Fitting a nanobody to a fungal haloacid dehalogenase

The surface this nanobody covered was a patch of helices and loops on a haloacid dehalogenase from Leotiomycetes, where prolines, leucines and tyrosines lay beside an aspartate and a histidine. All structures and outcomes were computed, and no claim about binding was checked by experiment.

Target sequence: MGKIRPEDPTSFHDIQLLSFDVYSTLIDEKGGLFSGLQPLLSRLPVPNPYANDLKYTLHAFQEFEHELQISRPALQYNKLLQLAYKAFAASIHLPEPSEEEAHHFGSLVGAWPAFPDTVAALKILKKHFRLVILSNIDNDSIAATISGPLKGVEFDAVYTAQDIGSYKPSLSNFKYLLEAVKVDLGVEKEHILHTAQALLVDHIPAKTMGMHSAWINREDEEETLEKIKGEVAFTWQFESLGEMAAAVEKEFESAKII

Starting nanobody: QVQLVESGGGSVQAGGSLRLSCAASGSLSDFDVLAWFRQAPGKGREGVAVIYSKPYYADAVKGRFTISQDNAKNTLYLQMNSLKPEDTAMYYCAALRDKAGWVPEDYWEENGYWGQGTQVTVSS

Modelled complex:
């Protein structure tokens, strides 16, 4: 699988800044959500399809999450998760979770683990680029993620749904990023590489904005790509952030030696 | 309105096999969930196997029991191999109309369709 629409940056030397999606790109969001749901799911009798089928369970849960992001775009993500937790419990006929239980679930975001390659890859990438975050997240959760699972990585800026007042794929989030990076860091759109896993949430709006993007295909979504191929255009594709970091290092090492 | 009737129970020596059948008076395809439960003497009723998106099994029977459905015969089956004395119980066929797929035990009791049960006795 090559580039879908390669634009005229032919190398990483044309890039000055990486903007990152965080959850499912840097952080194992699906593993975190599934683990966090287990106390609720353990109340169901055996055999328990929900507790033993991550894909089935998260499909059911994330329908509520996505609906709330649309209907309540100003709601902070950790609070949105509390509402989604209660709605999911109701959908499987469990008693309403206590406020304390729902709050605990929403507070787990910052403890979700990084993928094994994430921190090492980000440290390599930091040697060559400014690093910023553009994430559908509340400020408390991203602060915990940066100080815990992403400890040791320095980001030049953090742009959140909470500060912006909307969730991706809204173009407002990407317009905010472009203006903020220009004002804060002096970097123009053509030198930004938006790096993300999600095709619909990140790469469709990146194409619409005329941004370069790198697809981190952690979830083997080639079939999804075929269904929407005219709606995305990314400059690079990798299966992990570690693979991207290796490609970057190879290119910069070769140029510097000579 | 829909009746479920189990058959195929009986006595067997440990290591033996039995196949339970559950005949439905209406279409089994009208249900979202099909399941087998069992209840040993003096114990609560417990789930054994379920079909929703795919088959799921309790750990105690995994690898030994197989749940299946024959749409042509409108019948749910439980193939029970390598039977143990601890498998001795009344076995119940159950069905549920609910998009949730899997639900709490009291919801099953209140909203599920249940057979009368068939006794399985495994002697050592």
């Amino acid at each position: 699988m090559g580039k879908i629409r390669p634009e005229d940056p032919t190398s990483f030397h044309d890039i000055q800044l990486l903007s990152f999606d965080v959850y499912s790109t840097l952080i194992d969001e699906k593993g975190g959500l599934f683990s966090g749901l287990q106390p609720l799911l353990s109340r169901l009798p055996v055999p328990n399809p929900y507790a033993n089928d991550l894909k089935y369970t998260l499909h059911a849960f994330q329908e509520f999450e996505h609906e709330l992001q649309i209907s309540r775009p100003a709601l902070q993500y950790n609070k949105l998760l509390q509402l989604a937790y209660k709605a999911f419990a109701a959908s499987i006929h469990l008693p309403e979770p206590s406020e304390e239980e729902a709050h605990h679930f929403g507070s787990l975001v910052g403890a979700w683990p990084a993928f094994p390659d994430t921190v090492a890859a980000l440290k390599i990438l930091k040697k060559h680029f400014r690093l910023v975050i553009l994430s559908n997240i509340d400020n408390d959760s991203i602060a915990a993620t940066i100080s815990g699972p992403l400890k040791g990585v320095e980001f030049d800026a953090v742009y959140t749904a909470q500060d912006i007042g909307s969730y991706k794929p809204s173009l407002s989030n990407f317009k905010y990023l472009l203006e903020a990076v220009k004002v804060d860091l002096g970097v123009e759109k053509e030198h930004i590489l938006h790096t993300a896993q999600a095709l619909l949430v990140d790469h469709i709006p990146a194409k619409t904005m005329g941004m370069h993007s790198a697809w981190i295909n952690r979830e083997d979504e080639e079939e999804t790509l075929e269904k929407i191929k005219g709606e995305v255009a990314f400059t690079w594709q990798f299966e992990s952030l570690g693979e991207m970091a290796a490609a970057v290092e190879k290119e910069f090492e070769s140029a510097k030696i000579i | 309105q829909v009746q479920l009737v189990e058959s195929g129970g009986g006595s067997v020596q440990a290591g033996g096999s039995l196949r339970l059948s559950c005949a439905a008076s209406g279409s089994l395809s009208d249900f979202d969930v099909l399941a087998w439960f069992r209840q040993a003497p003096g114990k609560g009723r417990e789930g054994v196997a379920v079909i929703y998106s795919k088959p799921y099994y309790a750990d105690a029977v995994k690898g030994r029991f197989t749940i299946s459905q024959d749409n042509a015969k409108n019948t749910l089956y439980l193939q029970m191999n390598s039977l143990k004395p601890e498998d001795t119980a009344m076995y119940y066929c159950a069905a549920l109309r609910d998009k949730a797929g899997w639900v709490p035990e009291d919801y099953w009791e209140e909203n599920g369709y249940w057979g009368q049960g068939t006794q399985v006795t495994v002697s050592s």

Numbering runs sequentially along each chain, without an antibody scheme. The nanobody reached the target through two loops, CDR2 and CDR3. Each variant was built on and compared with the template, the best design so far.

1. Y52D, Y56R and D98H made a far poorer predicted binder. In CDR2, Tyr52 had hydrogen-bonded to the target's Tyr56, while the binder's own Tyr56 lay against the target's Pro47 and Pro49. In CDR3, Asp98 had hydrogen-bonded to the target's His93. The variant found no reliable pose, perhaps because charged groups replaced both aromatic rings.

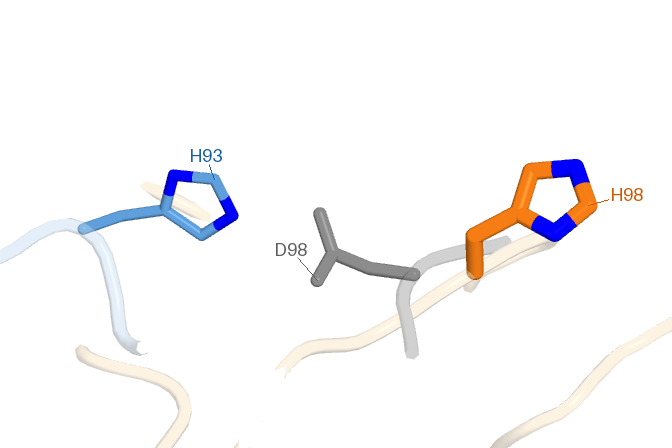
D98H near target His93, laid onto the template's pose, with the old side chain gray, the new one orange and the target blue. These views use one predicted model apiece and draw its polar contacts as dashes; the text follows the consensus of the predictions, so the two can differ.

2. With P104E and Y107L, the design ranked much worse. In CDR3, Pro104 had nestled against the target's Leu44, His93 and Leu94, and Tyr107 against that same histidine. No convincing complex emerged; a glutamate plausibly made a poor neighbor for leucines.

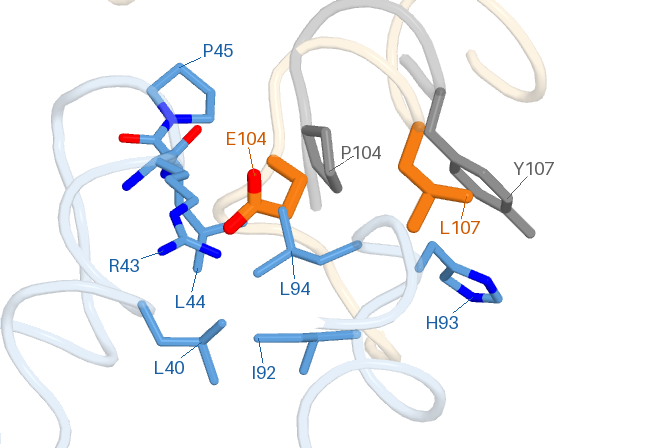
P104E and Y107L overlaid on the template's pose, near target Leu44, His93 and Leu94.

3. V33I and D98T were expected to hurt binding severely. Val33, in CDR1, had no lasting contact, while threonine removed the charge from Asp98's contact with the target's His93. Without a dependable pose, the cause stayed open.

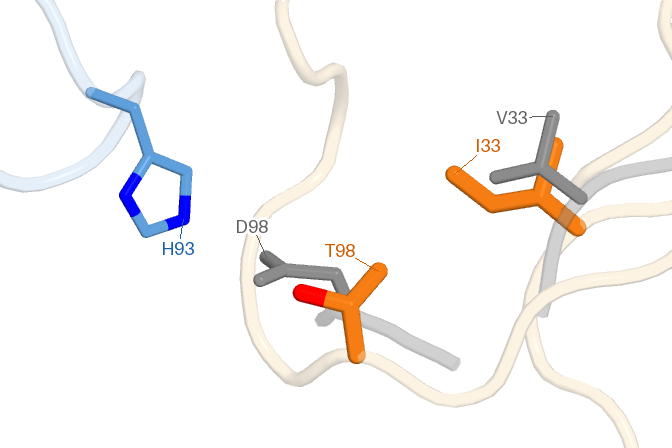
D98T and V33I, with target His93.

4. S53D, Y56F and P104Y were predicted to weaken binding greatly, and left the pose uncertain. The binder's Ser53 had grazed the target's Asp53, so an aspartate risked repulsion. Phenylalanine also lacked the hydroxyl that the binder's Tyr56 offered that acid, and tyrosine was far bulkier than Pro104.

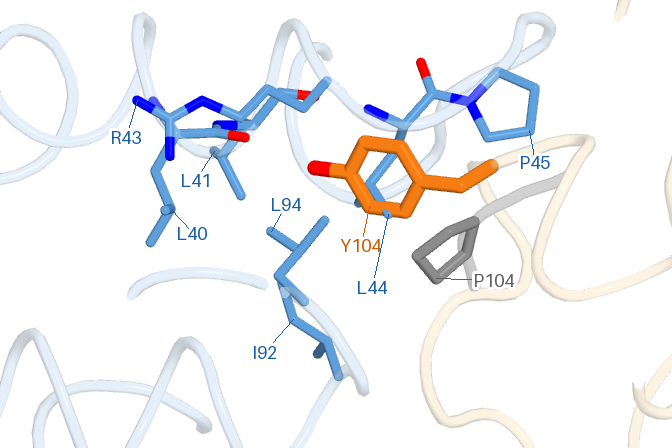
P104Y on the template's pose, near target Leu44, Ile92 and Leu94.

5. The CDR2 edits V50A, Y52D and Y57R ranked far worse. Val50 had rested on the target's Pro47, Tyr57 had brushed it, and Tyr52 had lain against the target's Tyr56. Stripping away nonpolar surface may explain why the variant could not be placed reliably.

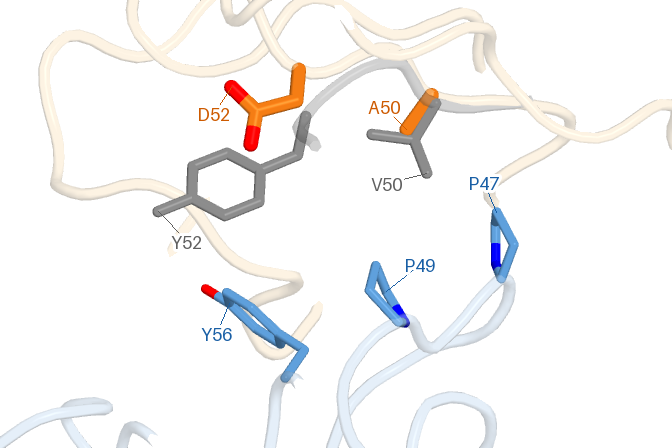
V50A and Y52D on the template's pose, with target Pro47, Pro49 and Tyr56.

6. A much poorer predicted binder came from Y56V and V103E. Valine could offer neither the reach nor the hydroxyl of the binder's Tyr56. Val103, in CDR3, had skimmed the target's Leu44, Pro45, Ile92 and His93, mostly nonpolar company for an acid. The pose remained unresolved.

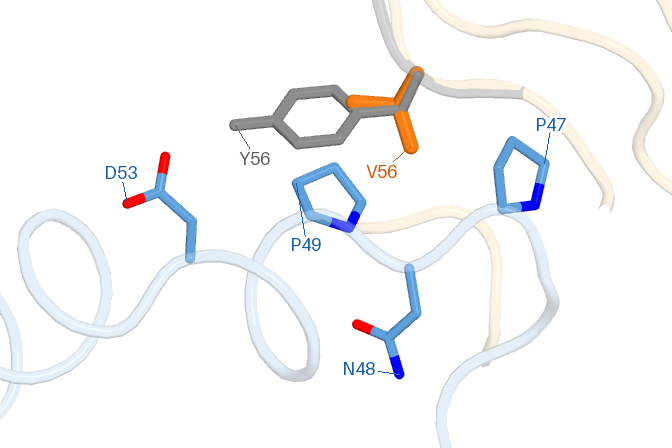
Y56V on the template's pose, facing target Pro47, Pro49 and Asp53.

7. Y56W, D98H and V103H together ranked much worse, with no trustworthy pose. Tryptophan kept an aromatic ring for the target's prolines but lost the hydroxyl for its Asp53. The histidines put rings at two positions near the target's His93, so crowding was possible.

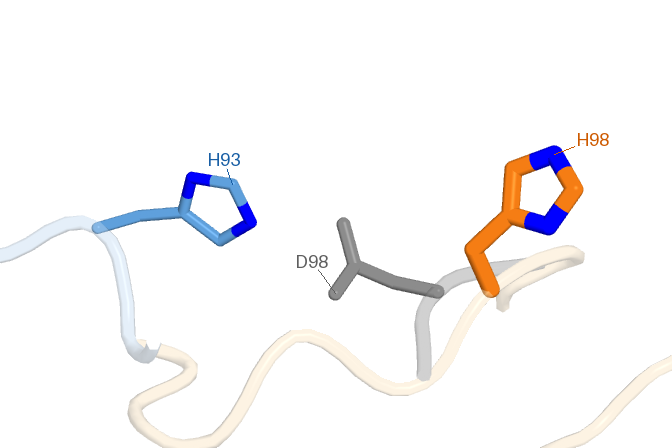
D98H beside target His93, overlaid on the template's pose.

8. For Y56V, G101E and Y107R, the prediction was sharply weaker binding. The binder lost the tyrosines that met the target's prolines and His93. Gly101, in CDR3, had lightly touched the target's Tyr56 and may have had little room for a side chain. No settled pose was available to check this.

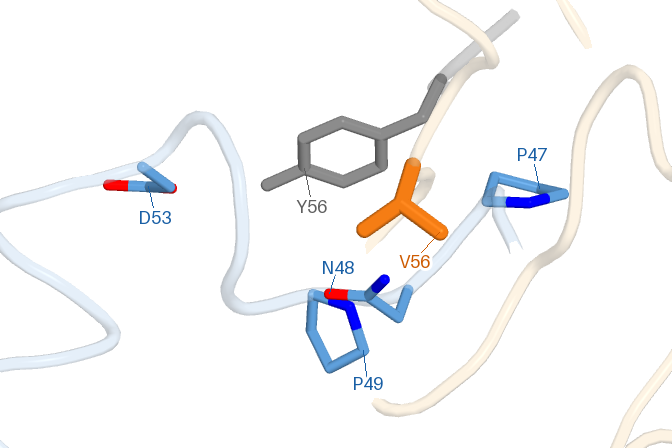
Y56V, with target Pro47, Asn48, Pro49 and Asp53.

9. Y56M, W102L and P104Y were expected to hurt badly. Trp102, in CDR3, had spread across the target's Leu44, Pro45 and Pro47 through Tyr50, hydrogen-bonding to the backbone of Pro45 and Pro47. Leucine has neither that breadth nor a side-chain donor. This likely contributed to the uncertain pose, although two other contact residues changed too.

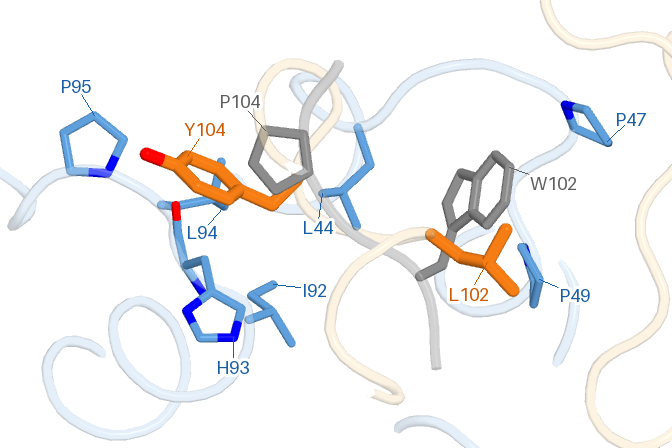
W102L and P104Y on the template's pose, near target Leu44, Pro47, Pro49 and Leu94.

10. The variant with Y52I, P104H and Y107H ranked far below the template. Isoleucine gave up the hydrogen bond to the target's Tyr56, and two polar rings replaced the residues that had flanked the target's His93. With no credible pose, their effects could not be separated.

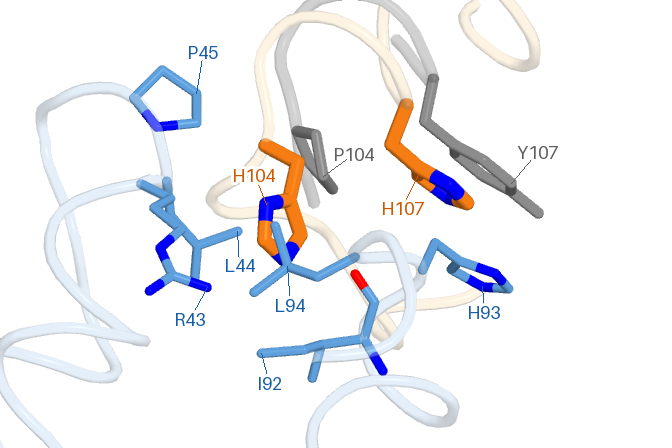
P104H and Y107H on the template's pose, around target Leu44, His93 and Leu94.

11. A100N and G101M gave a far poorer predicted binder. Ala100, in CDR3, had touched the target's Ile92 while its backbone hydrogen-bonded to the target's Tyr50 and Tyr56. Larger side chains may have prevented that close approach, though no clear pose emerged.

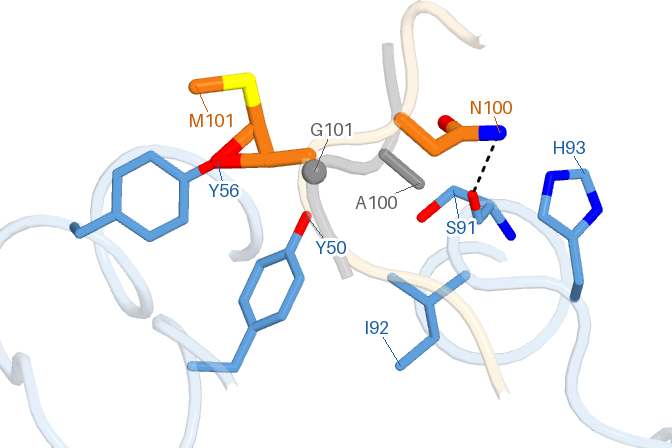
A100N and G101M, with target Tyr50, Tyr56 and Ile92.

12. S53D, Y57R and Y107F were predicted to weaken binding substantially. Again an acid was introduced near the target's Asp53, now with an arginine near its Pro47. Phenylalanine kept the ring that had met the target's His93. The pose was doubtful, so repulsion remained only a guess.

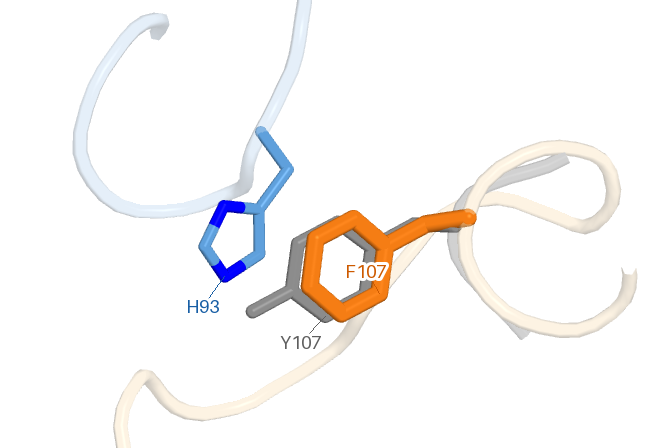
Y107F, with target His93.

13. Y52I, D98T and G112A ranked far better, and became the new template. Ile52 lost the hydrogen bond to the target's Tyr56 but still leaned on it and gained contact with the target's Pro49. Thr98 only grazed the target's His93, and Ala112, in CDR3, made no steady contact, like the glycine before it. The backbone of Gly101 gained hydrogen bonds to the target's Tyr50 and Tyr56, while Ala100 lost its bond to Tyr50. The loop may have seated more snugly. Y52I and D98T had each appeared in a much poorer variant, so context apparently mattered, and no single edit earned the credit.

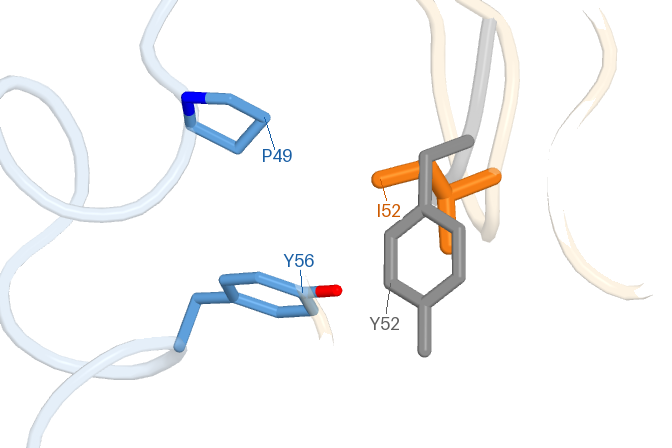
Y52I, with target Pro49 and Tyr56.

14. Adding V33I and E105K was predicted to strengthen binding, and both were carried forward. Glu105, in CDR3, had scarcely reached the target's Pro45, whereas Lys105 lay against it, plausibly through its long hydrocarbon stem. Ile33 stayed clear of the target, so any contribution from it was presumably indirect.

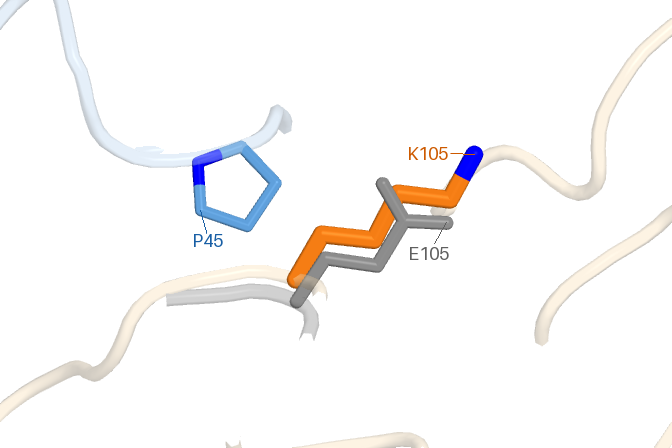
E105K, with target Pro45.

15. I52V, A100G and Y107F produced a much poorer predicted binder with no dependable pose. Each trimmed a contact residue: Ile52 had met the target's Pro49, Ala100 its Ile92, and Tyr107 its His93. Small losses may have added up, and glycine may have loosened CDR3.

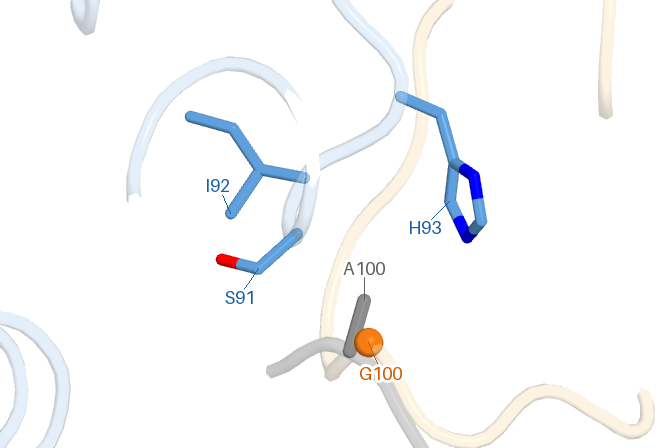
A100G, with target Ser91, Ile92 and His93.

16. With Y56F, Y57G and W108N, the ranking fell far below the template's. The binder's Tyr56, by now lying against the target's Pro49 and Asp53, lost the hydroxyl for its bond to that acid. Tyr57 had little target contact and CDR3's Trp108 no steady one, so they may have supported the loops instead. The variant could not be placed with confidence.

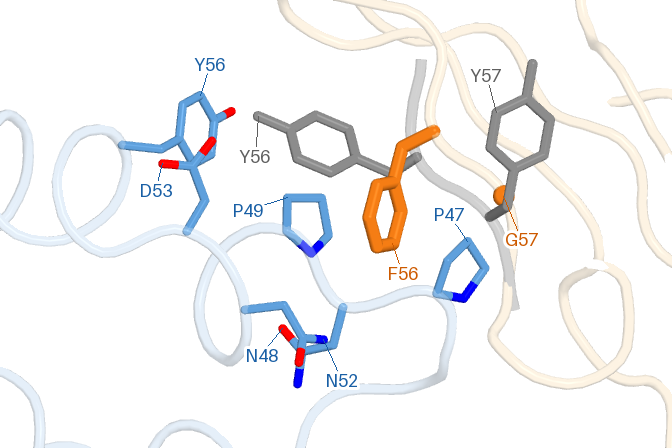
Y56F and Y57G on the template's pose, near target Pro47, Pro49 and Asp53.

17. I52G and Y57P were expected to hurt binding greatly. Glycine removed the side chain that met the target's Pro49, and proline, replacing a tyrosine at the fringe of the target's Pro47, may have distorted CDR2. No reliable pose was found.

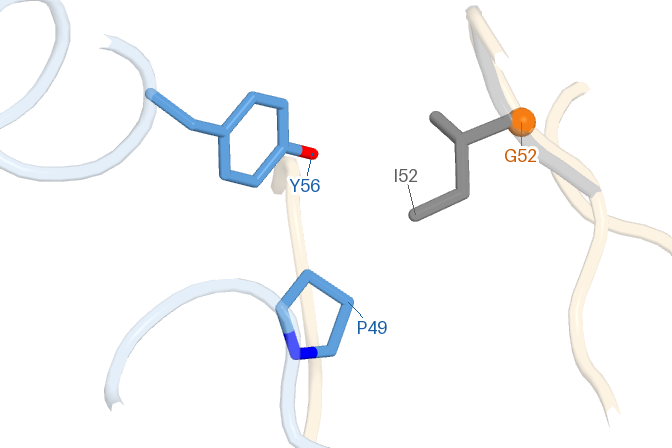
I52G on the template's pose, with target Pro49 and Tyr56.

The best design was variant 14, carrying V33I, Y52I, D98T, E105K and G112A. It ranked far better than the start, although its predicted interface was only moderately confident.

Final nanobody: QVQLVESGGGSVQAGGSLRLSCAASGSLSDFDILAWFRQAPGKGREGVAVIISKPYYADAVKGRFTISQDNAKNTLYLQMNSLKPEDTAMYYCAALRTKAGWVPKDYWEENAYWGQGTQVTVSS

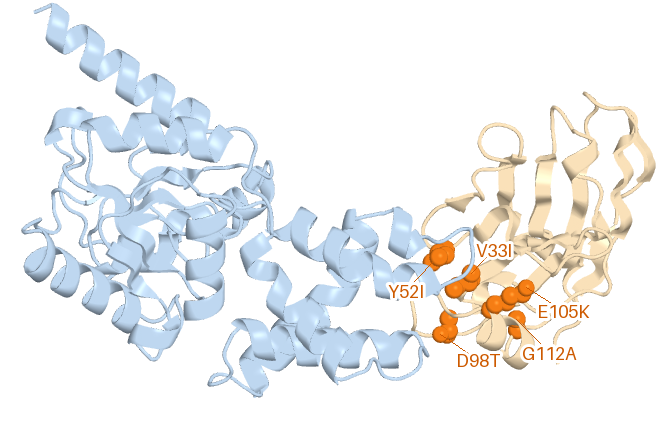
The final complex, with the target pale blue, the binder pale orange and the changed side chains as orange spheres.

What the predictions favored was nonpolar cover for the target's proline-rich stretch, secured by a few polar bonds. In CDR3, that meant a broad, hydrogen-bonding tryptophan at 102, with small residues at 100 and 101 to let the backbone approach the target's Tyr50 and Tyr56. It also meant a compact proline at 104 against the target's leucines, a long lysine at 105 on its Pro45, and a tyrosine at 107 on its His93. In CDR2, Val50 and Ile52 supplied aliphatic surface for the target's Pro47 and Pro49, while Lys54 formed a salt bridge and Tyr56 a hydrogen bond with its Asp53.

The predictions disfavored acids facing that aspartate or the nonpolar patch, added bulk at binder positions 100, 101 and 104, and replacement of the binder's Tyr56, Trp102 or Tyr107. Every variant combined edits, so these preferences remained inferences about each position.